The target was an ESAT-6-like protein.

Target sequence: MDHGVLVVNFAALQQASADIQKALNNLESQLGQLERDAAPLVASWAGEAREAYEQRQTRWRSASQDLQAMLRDIKLAVDDSAADYLDTEKRNVNLFQ

Starting binder sequence: RSLRAKIEEAEEFAESLVKELRREGDPEEEADEDDDDELEEILRESKSSPGGDDSDDEAFKKLDRYLARRQERLLRDVVSALQRLKQ

Modelled complex:
Amino acid sequence: MDHGVLVVNFAALQQASADIQKALNNLESQLGQLERDAAPLVASWAGEAREAYEQRQTRWRSASQDLQAMLRDIKLAVDDSAADYLDTEKRNVNLFQ
Amino acid sequence: RSLRAKIEEAEEFAESLVKELRREGDPEEEADEDDDDELEEILRESKSSPGGDDSDDEAFKKLDRYLARRQERLLRDVVSALQRLKQ
Repeated sequence: MDHGVLVVNFAALQQASADIQKALNNLESQLGQLERDAAPLVASWAGEAREAYEQRQTRWRSASQDLQAMLRDIKLAVDDSAADYLDTEKRNVNLFQ
Repeated sequence: RSLRAKIEEAEEFAESLVKELRREGDPEEEADEDDDDELEEILRESKSSPGGDDSDDEAFKKLDRYLARRQERLLRDVVSALQRLKQ
């Protein structure tokens, strides 16, 4: 029972770490790709439309970077928890060998 | 700081961003397929129109709505991952 719960918790932590990494990769790649794709059109704009776009994307970039930092902190904590589970399992096996 | 507190903070932040991306009067709409096609259509229509403030403003509104939808989809995926981690 306890061994099965530990294994499930470790697998769940590994899956969570992978999910967070995928979200980080998507945030980083799509932020850059969308800006690259729109850049020629925006460069052709004058006046208020260009300024509004730049303000919009500056705000999004800042918010995205803040969220990415939060996700990195969470991933580190998840990975540390997974490592602690592995260390505990190794110690328990050694005690019985 | 506990892991659950970190998750809740990130989730609340992402949800606040979703609220900022939604415009007054915009219906909630999940992104489907063909996002690249929609962007290409926006870019193509803008280039074939004569230049001017009204044309640039219309192109910005289309691009802004497109970006908001794509960014909301990214944020919803983040929230879903965080909610699964809380389980």

Every structure and every effect on binding reported here came from computation rather than experiment.

The first step placed D57M and A59L in the binder's third helix, and the modelled interaction became stronger. Asp57 had only grazed target Ala49, whereas methionine lay against both Glu48 and Ala49. Leu59 kept the alanine's contact with target Trp45 and also reached Leu41. The added nonpolar contact probably outweighed a lost hydrogen bond from binder Asp56 to the target backbone, though neither substitution was tested alone. This design became the incumbent, the best so far and the basis for further changes.

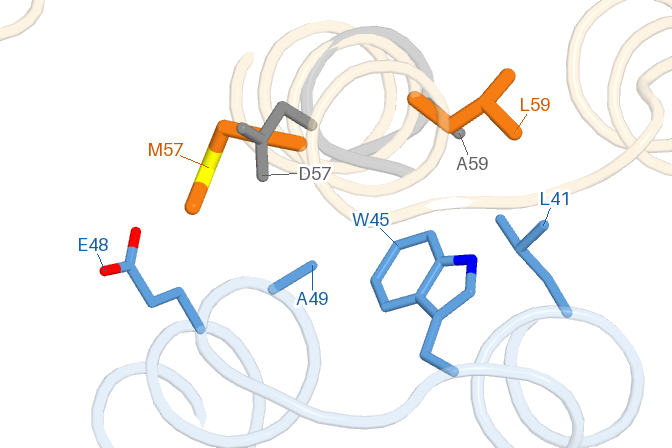
A59L and D57M beside target Leu41, Trp45, Glu48 and Ala49, with old side chains gray, new ones orange and target residues blue. These views use one predicted model apiece and draw its polar contacts as dashes; the text follows the consensus of the predictions, so the two can differ.

Adding A10L, F13W and F60M gave a much poorer predicted binder. Leu10 reached more of the target than alanine had, and Trp13 kept the phenylalanine's partners. Met60, however, gave up target Tyr53 and Arg56 while gaining Ala49. Losing a ring beside Tyr53 may have been costly, or the larger residues may have crowded the binder's first helix.

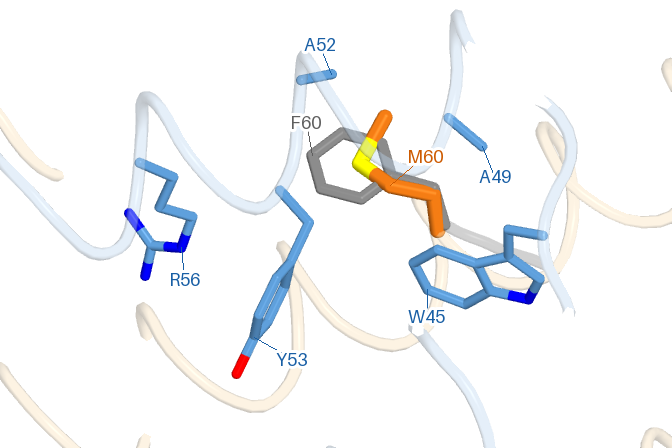
F60M among target Trp45, Ala49, Ala52, Tyr53 and Arg56.

With Y66I and L85M, predicted binding was essentially unchanged, and the incumbent stayed. Tyr66 had scarcely met target Leu34, so isoleucine, which found no lasting partner, had little to lose. Met85 remained on target Ala16 and exchanged Val78 for Ile20 and Ile74, apparently an even trade of hydrophobic contacts.

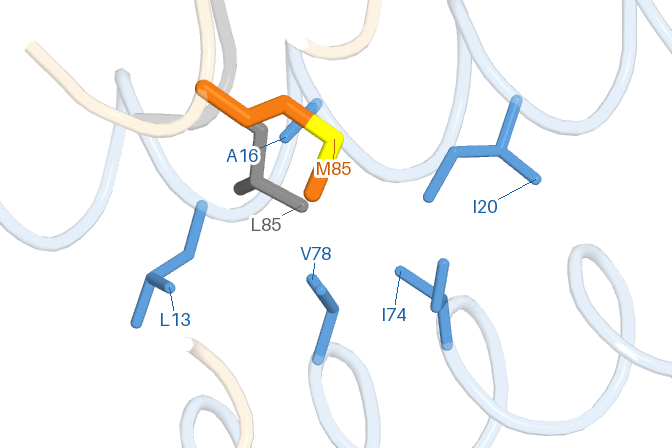
L85M near target Ala16, Ile20, Ile74 and Val78.

The pair L43K and L85N also left the modelled interaction about as strong as before and was not retained. Lys43 replaced packing against target Leu41 with a hydrogen bond to the backbone of Asp37. Asn85 left target Val78, stayed on Ala16 and hydrogen-bonded to Asp19. The new polar contacts may have compensated for the nonpolar ones surrendered.

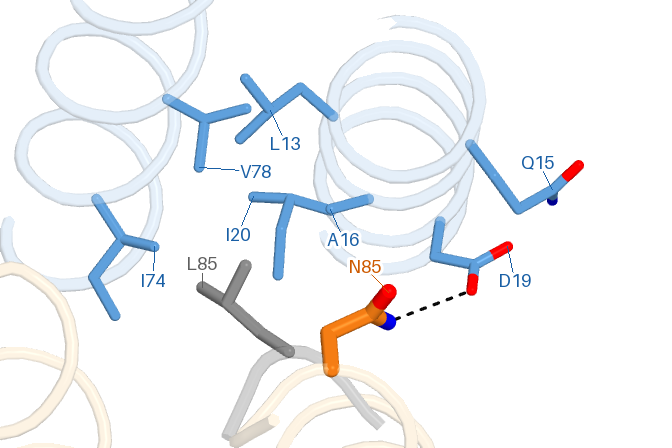
L85N near target Ala16, Asp19, Ile20 and Val78.

The next step combined K6Q, Q71E and D77N and yielded a better predicted binder. Gln71 had hydrogen-bonded to target Arg56 and rested against Trp60. Glutamate, similar in shape but negatively charged, formed a salt bridge with the arginine and a hydrogen bond with the tryptophan while preserving the packing. Gln6 lost the lysine's salt bridge to target Asp73, and position 77 had no stable contact in either form. Q71E was thus the likeliest contributor, although it was not isolated. All three substitutions joined the incumbent.

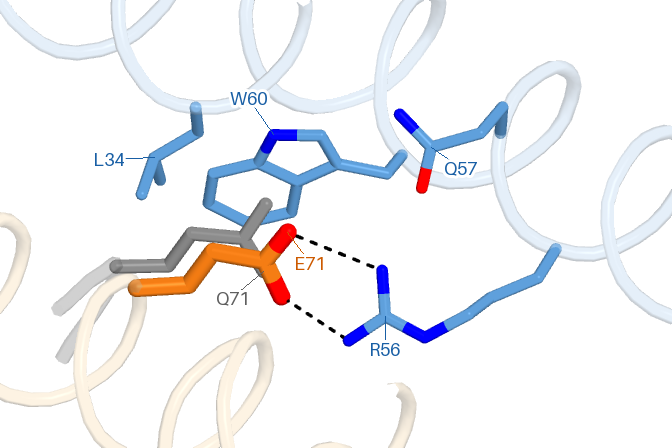
Q71E with target Leu34, Arg56, Gln57 and Trp60.

Against this new incumbent, A5E, D54E and L67M made no appreciable difference to predicted binding and were set aside. Binder positions 5 and 54 did not engage the target before or after. Met67 held on to target Leu34 and traded Arg56 for Tyr53, suggesting that either aliphatic side chain could serve there.

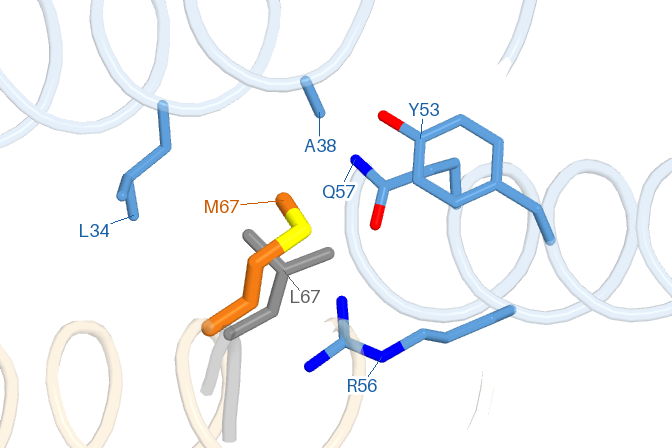
Binder substitution L67M beside target Leu34, Tyr53 and Arg56.

When L21F, A68E and L85H were introduced, the modelled interaction weakened. Phe21 settled against target Arg59 and Trp60, where leucine had made only glancing contact with the target, and position 68 remained at the edge of Arg56. His85 lost target Ile20 but gained Gln15 and a hydrogen bond to Asp19. These contacts, mostly gains, did not explain the decline.

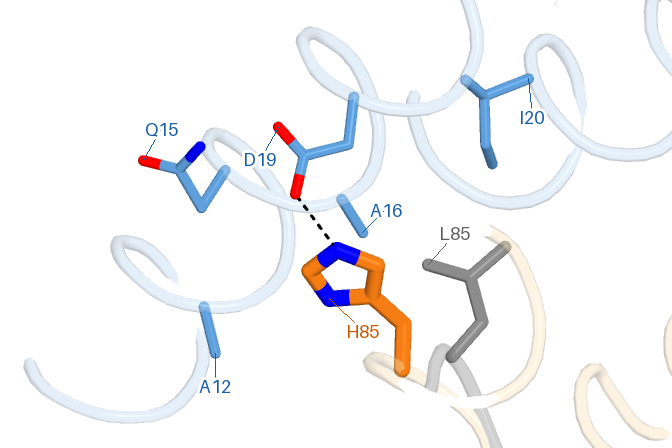
L85H beside target Gln15, Ala16, Asp19 and Ile20.

A design carrying F13L, L21V and L75M was a far poorer predicted binder. Phe13 had spanned target Ala63, Asp66, Leu67 and Met70, and the smaller leucine no longer reached Ala63. Val21 met target Trp60, while Met75 kept that residue and added target Leu67. Removal of the broad aromatic face at position 13 was a plausible cause, though the contact changes were modest for so large a fall.

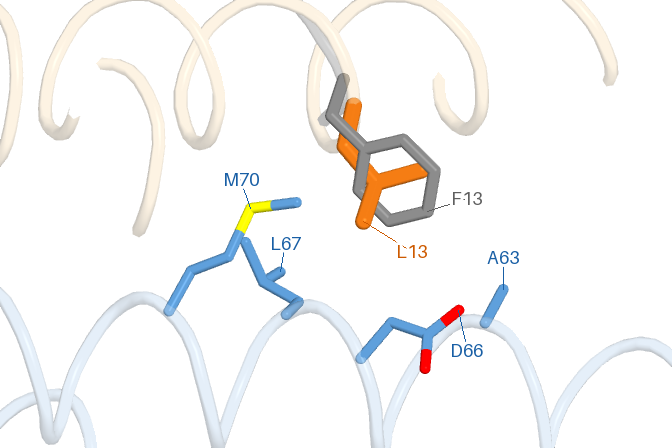
F13L against target Ala63, Asp66, Leu67 and Met70.

The substitutions A14Y, L39Y and Y66N made the modelled interaction much weaker. Ala14 had sat against target Leu67, yet the far larger tyrosine found no stable contact, as though it could not fit the same space. Tyr39 added hydrogen bonds to the backbone of target Asp37 and Ala38, and Asn66 lost an already marginal contact. Binder Leu63 also came away from target Ala38 and Leu41, so the damage may have had several sources.

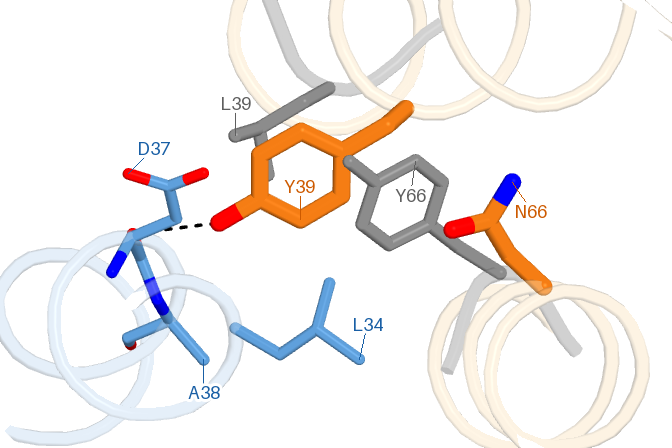
L39Y and Y66N near target Leu34, Asp37 and Ala38.

Pairing A14F with L21S likewise produced a much poorer predicted binder. Neither new residue engaged the target steadily. Target Leu67 lost both binder position 14 and binder Val78 as partners, and binder Phe13 parted from target Ala63. Two aromatic replacements of Ala14 had now accompanied large losses, which suggested a need for a small residue there, although neither had been made alone.

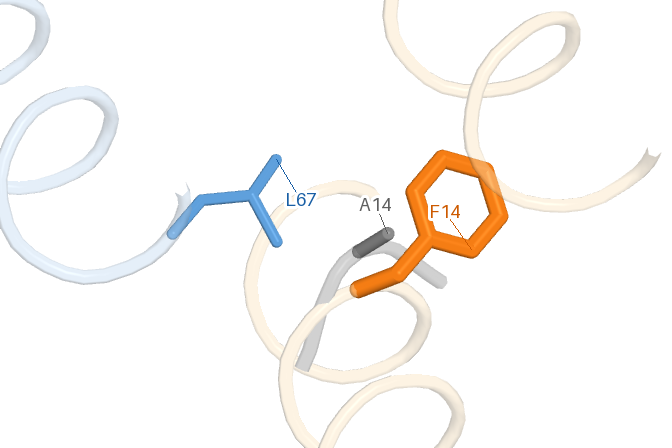
A14F beside target Leu67.

After G51K and D64N, predicted binding was about level with the incumbent, which was kept. Lys51, in a binder loop, merely brushed target Ser44. Asn64 reduced the salt bridge with target Arg56 to a hydrogen bond, but binder Glu24 formed its own bridge to that arginine and may have made up the difference.

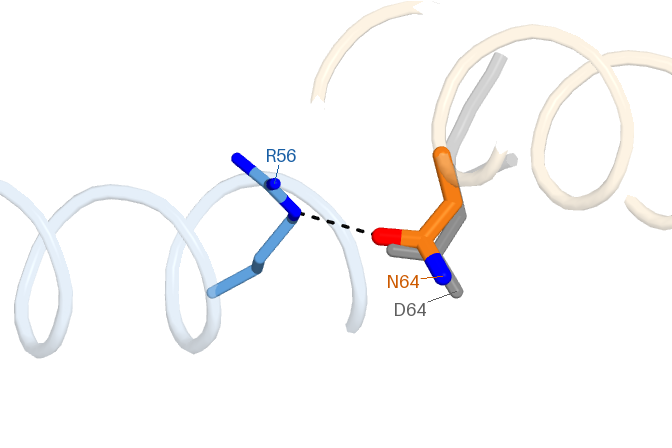
D64N beside target Arg56.

Together, D53K, L59R and L85F weakened the modelled interaction. Lys53 lost a faint contact with target Gly47. Arg59 lay against target Trp45 instead of Leu41, and Phe85, despite its bulk, kept Ala16 but not Ile20. A charge may have been ill suited to the nonpolar patch beside position 59. Target Ile20 had also been lost with His85, leaving a second possible explanation.

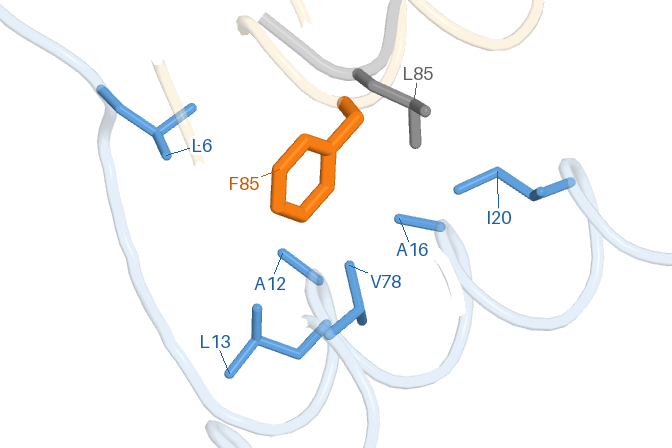
L85F near target Leu13, Ala16, Ile20 and Val78.

The step comprising Q6T, L43Q and M57E gave a poorer predicted binder. Thr6 gained packing against target Ile74, but Gln43 relinquished the leucine's hold on Pro40 and Leu41. Glu57 retained only a trace of the methionine's contact with target Glu48 and Ala49, perhaps because the two glutamates repelled each other. Since a polar residue had been tolerated at position 43 earlier, suspicion fell mainly on M57E.

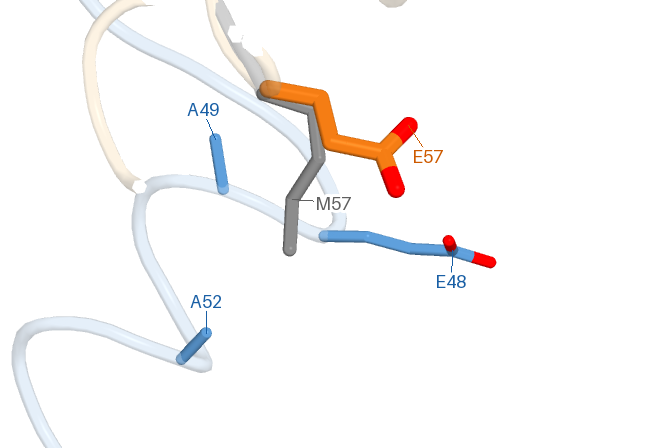
M57E beside target Glu48, Ala49 and Ala52.

With E9D and L63Q, the modelled interaction became far weaker. Leu63 had nestled among target Ala38, Leu41, Trp45 and Tyr53. Glutamine hydrogen-bonded to Trp45 but lost Ala38 and Tyr53, and binder Asp56 and Met57 lost their packing as well. The shorter Asp9 hardly reached target Met70. A polar amide within a hydrophobic cluster seemed the greater liability, though the two effects were not separated.

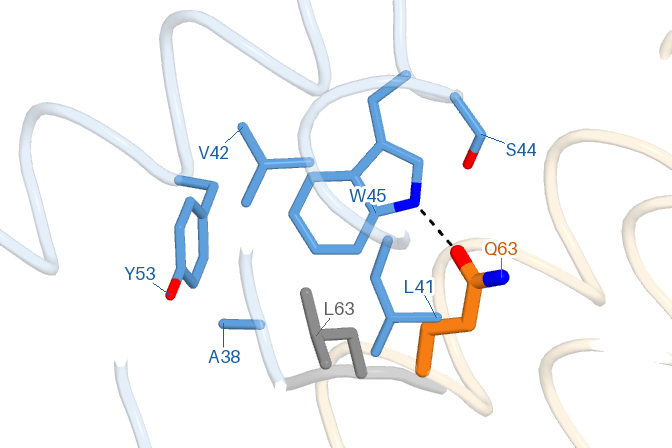
L63Q among target Ala38, Leu41, Trp45 and Tyr53.

Introducing D53F, E71Y and L74G resulted in a poorer predicted binder. Phe53 gained contact with target Glu48. Tyr71 lay against target Leu31, Leu34 and Trp60 and hydrogen-bonded to Gln57, but forfeited the glutamate's polar links to Arg56 and Trp60. Gly74 had no side chain to replace the leucine's packing on target Leu27 and Gln30, and glycine also tends to destabilize helices. These losses presumably outweighed the new aromatic contacts.

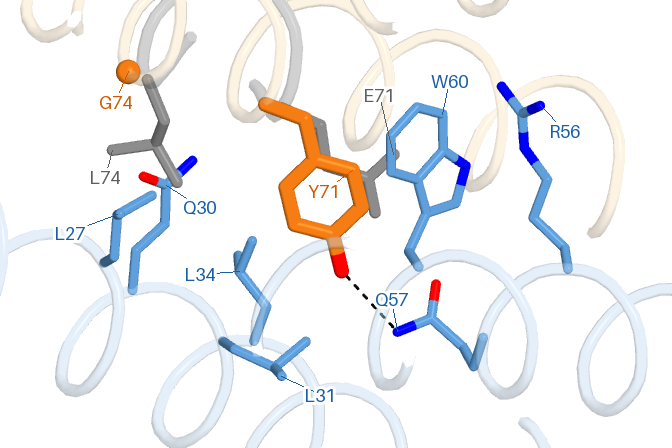
E71Y and L74G with target Leu27, Gln30, Leu31, Leu34, Arg56, Gln57 and Trp60.

The combination of E20D, L21F and E71Q also weakened the modelled interaction. The shorter Asp20 lost the salt bridge to target Arg59, while Phe21 spread over Arg59, Trp60 and Ala63. Restoring Gln71 gave hydrogen bonds to target Arg56 and Gln57 in place of the salt bridge and the bond to Trp60. This was consistent with a preference for glutamate at position 71, although L21F had also featured in an earlier decline.

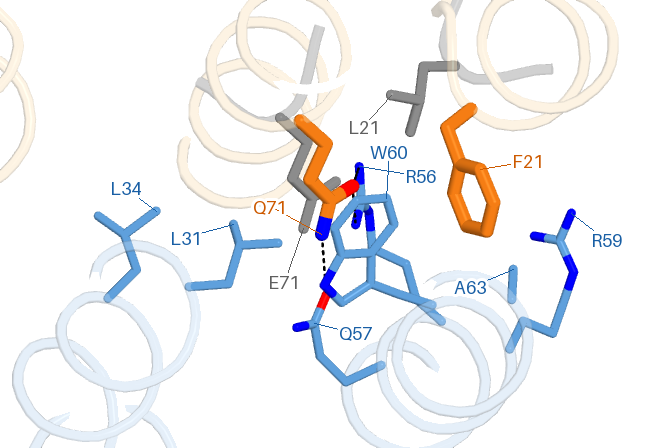
E71Q and L21F with target Arg56, Gln57, Arg59, Trp60 and Ala63.

A variant with E20M, D64L and R73K roughly matched the incumbent in predicted binding and did not replace it. Met20 gave up the salt bridge to target Arg59, Leu64 packed against Arg56 instead of pairing with its charge, and binder position 73 stayed clear of the target. Both bridges therefore appeared dispensable, possibly helped by binder Glu24 again pairing with Arg56.

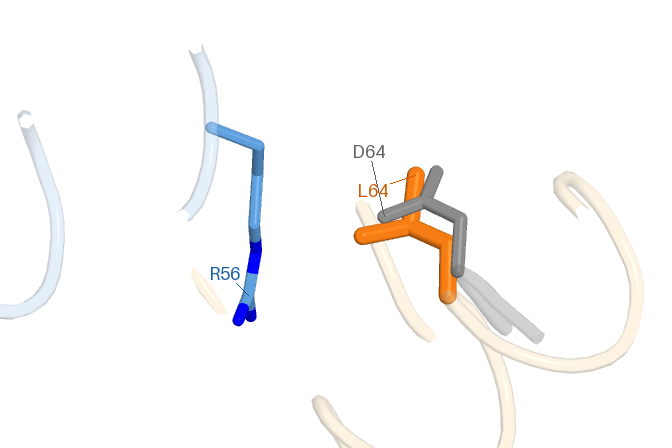
D64L beside target Arg56.

The substitutions E20L, E71D and V78K produced a far poorer predicted binder. The complex could not be modelled reliably, so the new contacts were unknown. In the incumbent, binder Val78 rested against target Leu67 and Leu71, where burying a lysine's charge would probably be costly. Shortening binder Glu71 might also have broken its links to target Arg56 and Trp60, whereas loss of Glu20 had already been tolerated.

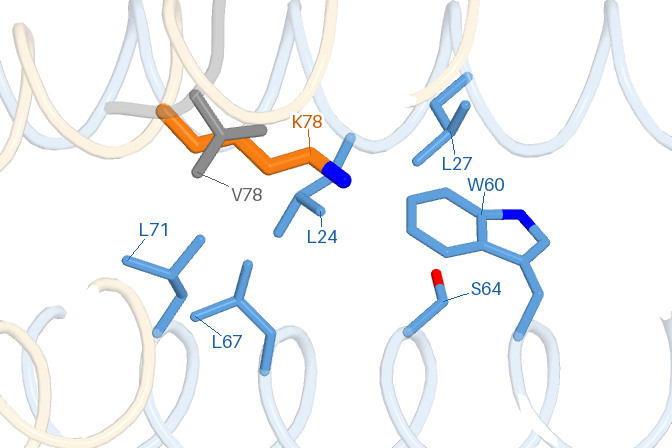
Binder substitution V78K with target Leu24, Leu27, Trp60, Leu67 and Leu71.

With L59F and L63W, the modelled interaction grew weaker. Phe59 contacted target Trp45 rather than Leu41, and Trp63 gained Asp37 but lost Trp45. Binder Ile42 and Phe60 also separated from target Leu41 and Arg56, respectively. The larger rings seemed to rearrange a cluster that the leucines had already filled well.

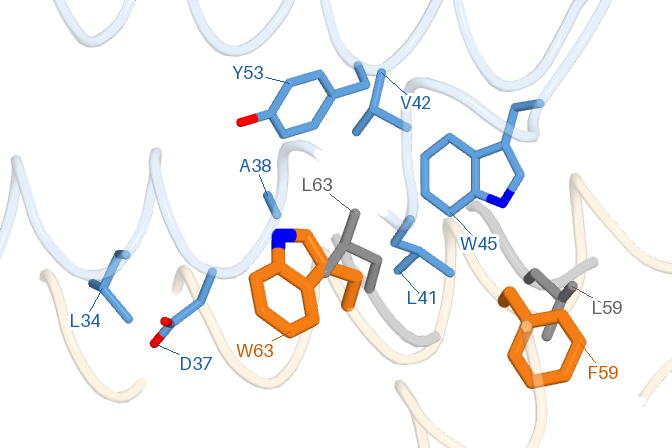
L63W and L59F among target Asp37, Ala38, Leu41, Trp45 and Tyr53.

The best design overall was the incumbent established at the fifth step, a better predicted binder than the starting design, carrying K6Q, D57M, A59L, Q71E and D77N.

Final binder sequence: RSLRAQIEEAEEFAESLVKELRREGDPEEEADEDDDDELEEILRESKSSPGGDDSDMELFKKLDRYLARREERLLRNVVSALQRLKQ

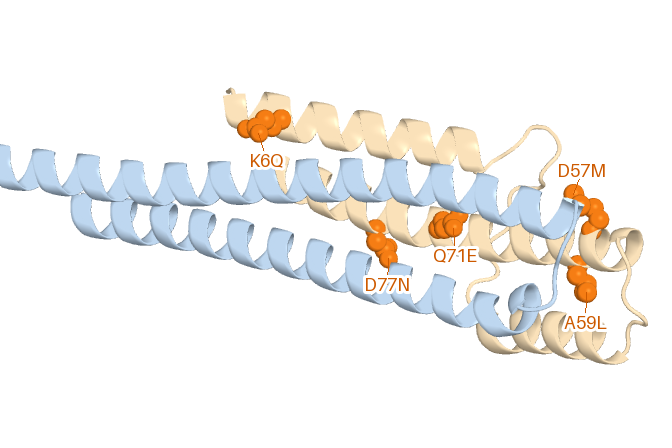
The whole final complex, with the target pale blue, the binder pale orange and side chains that differ from the start as orange spheres.

The predictions favored a largely hydrophobic interface with a well-placed negative charge, although the role of each position was inferred from grouped substitutions. On the binder's third helix, they favored Met57 against target Glu48 and Ala49, and Leu59, aromatic Phe60 and Leu63 over the patch formed by target Leu41, Trp45 and Tyr53. Further along, they preferred a glutamate at position 71 to engage target Arg56 and Trp60, followed by nonpolar Leu74 and Val78 facing the target's leucines. On the first helix, the favored arrangement was a broad Phe13 beside a small Ala14, both against target Leu67.

Binder positions 20, 64 and 67 tolerated some change, and position 85 accepted methionine or asparagine, though designs with a ring there fared worse. The predictions argued against bulky residues at position 14, polar or oversized ones at 59 and 63, an acid at 57, glycine at 74 and lysine at 78. Extra contacts or hydrogen bonds were not enough to strengthen predicted binding when they came at the expense of this close nonpolar fit.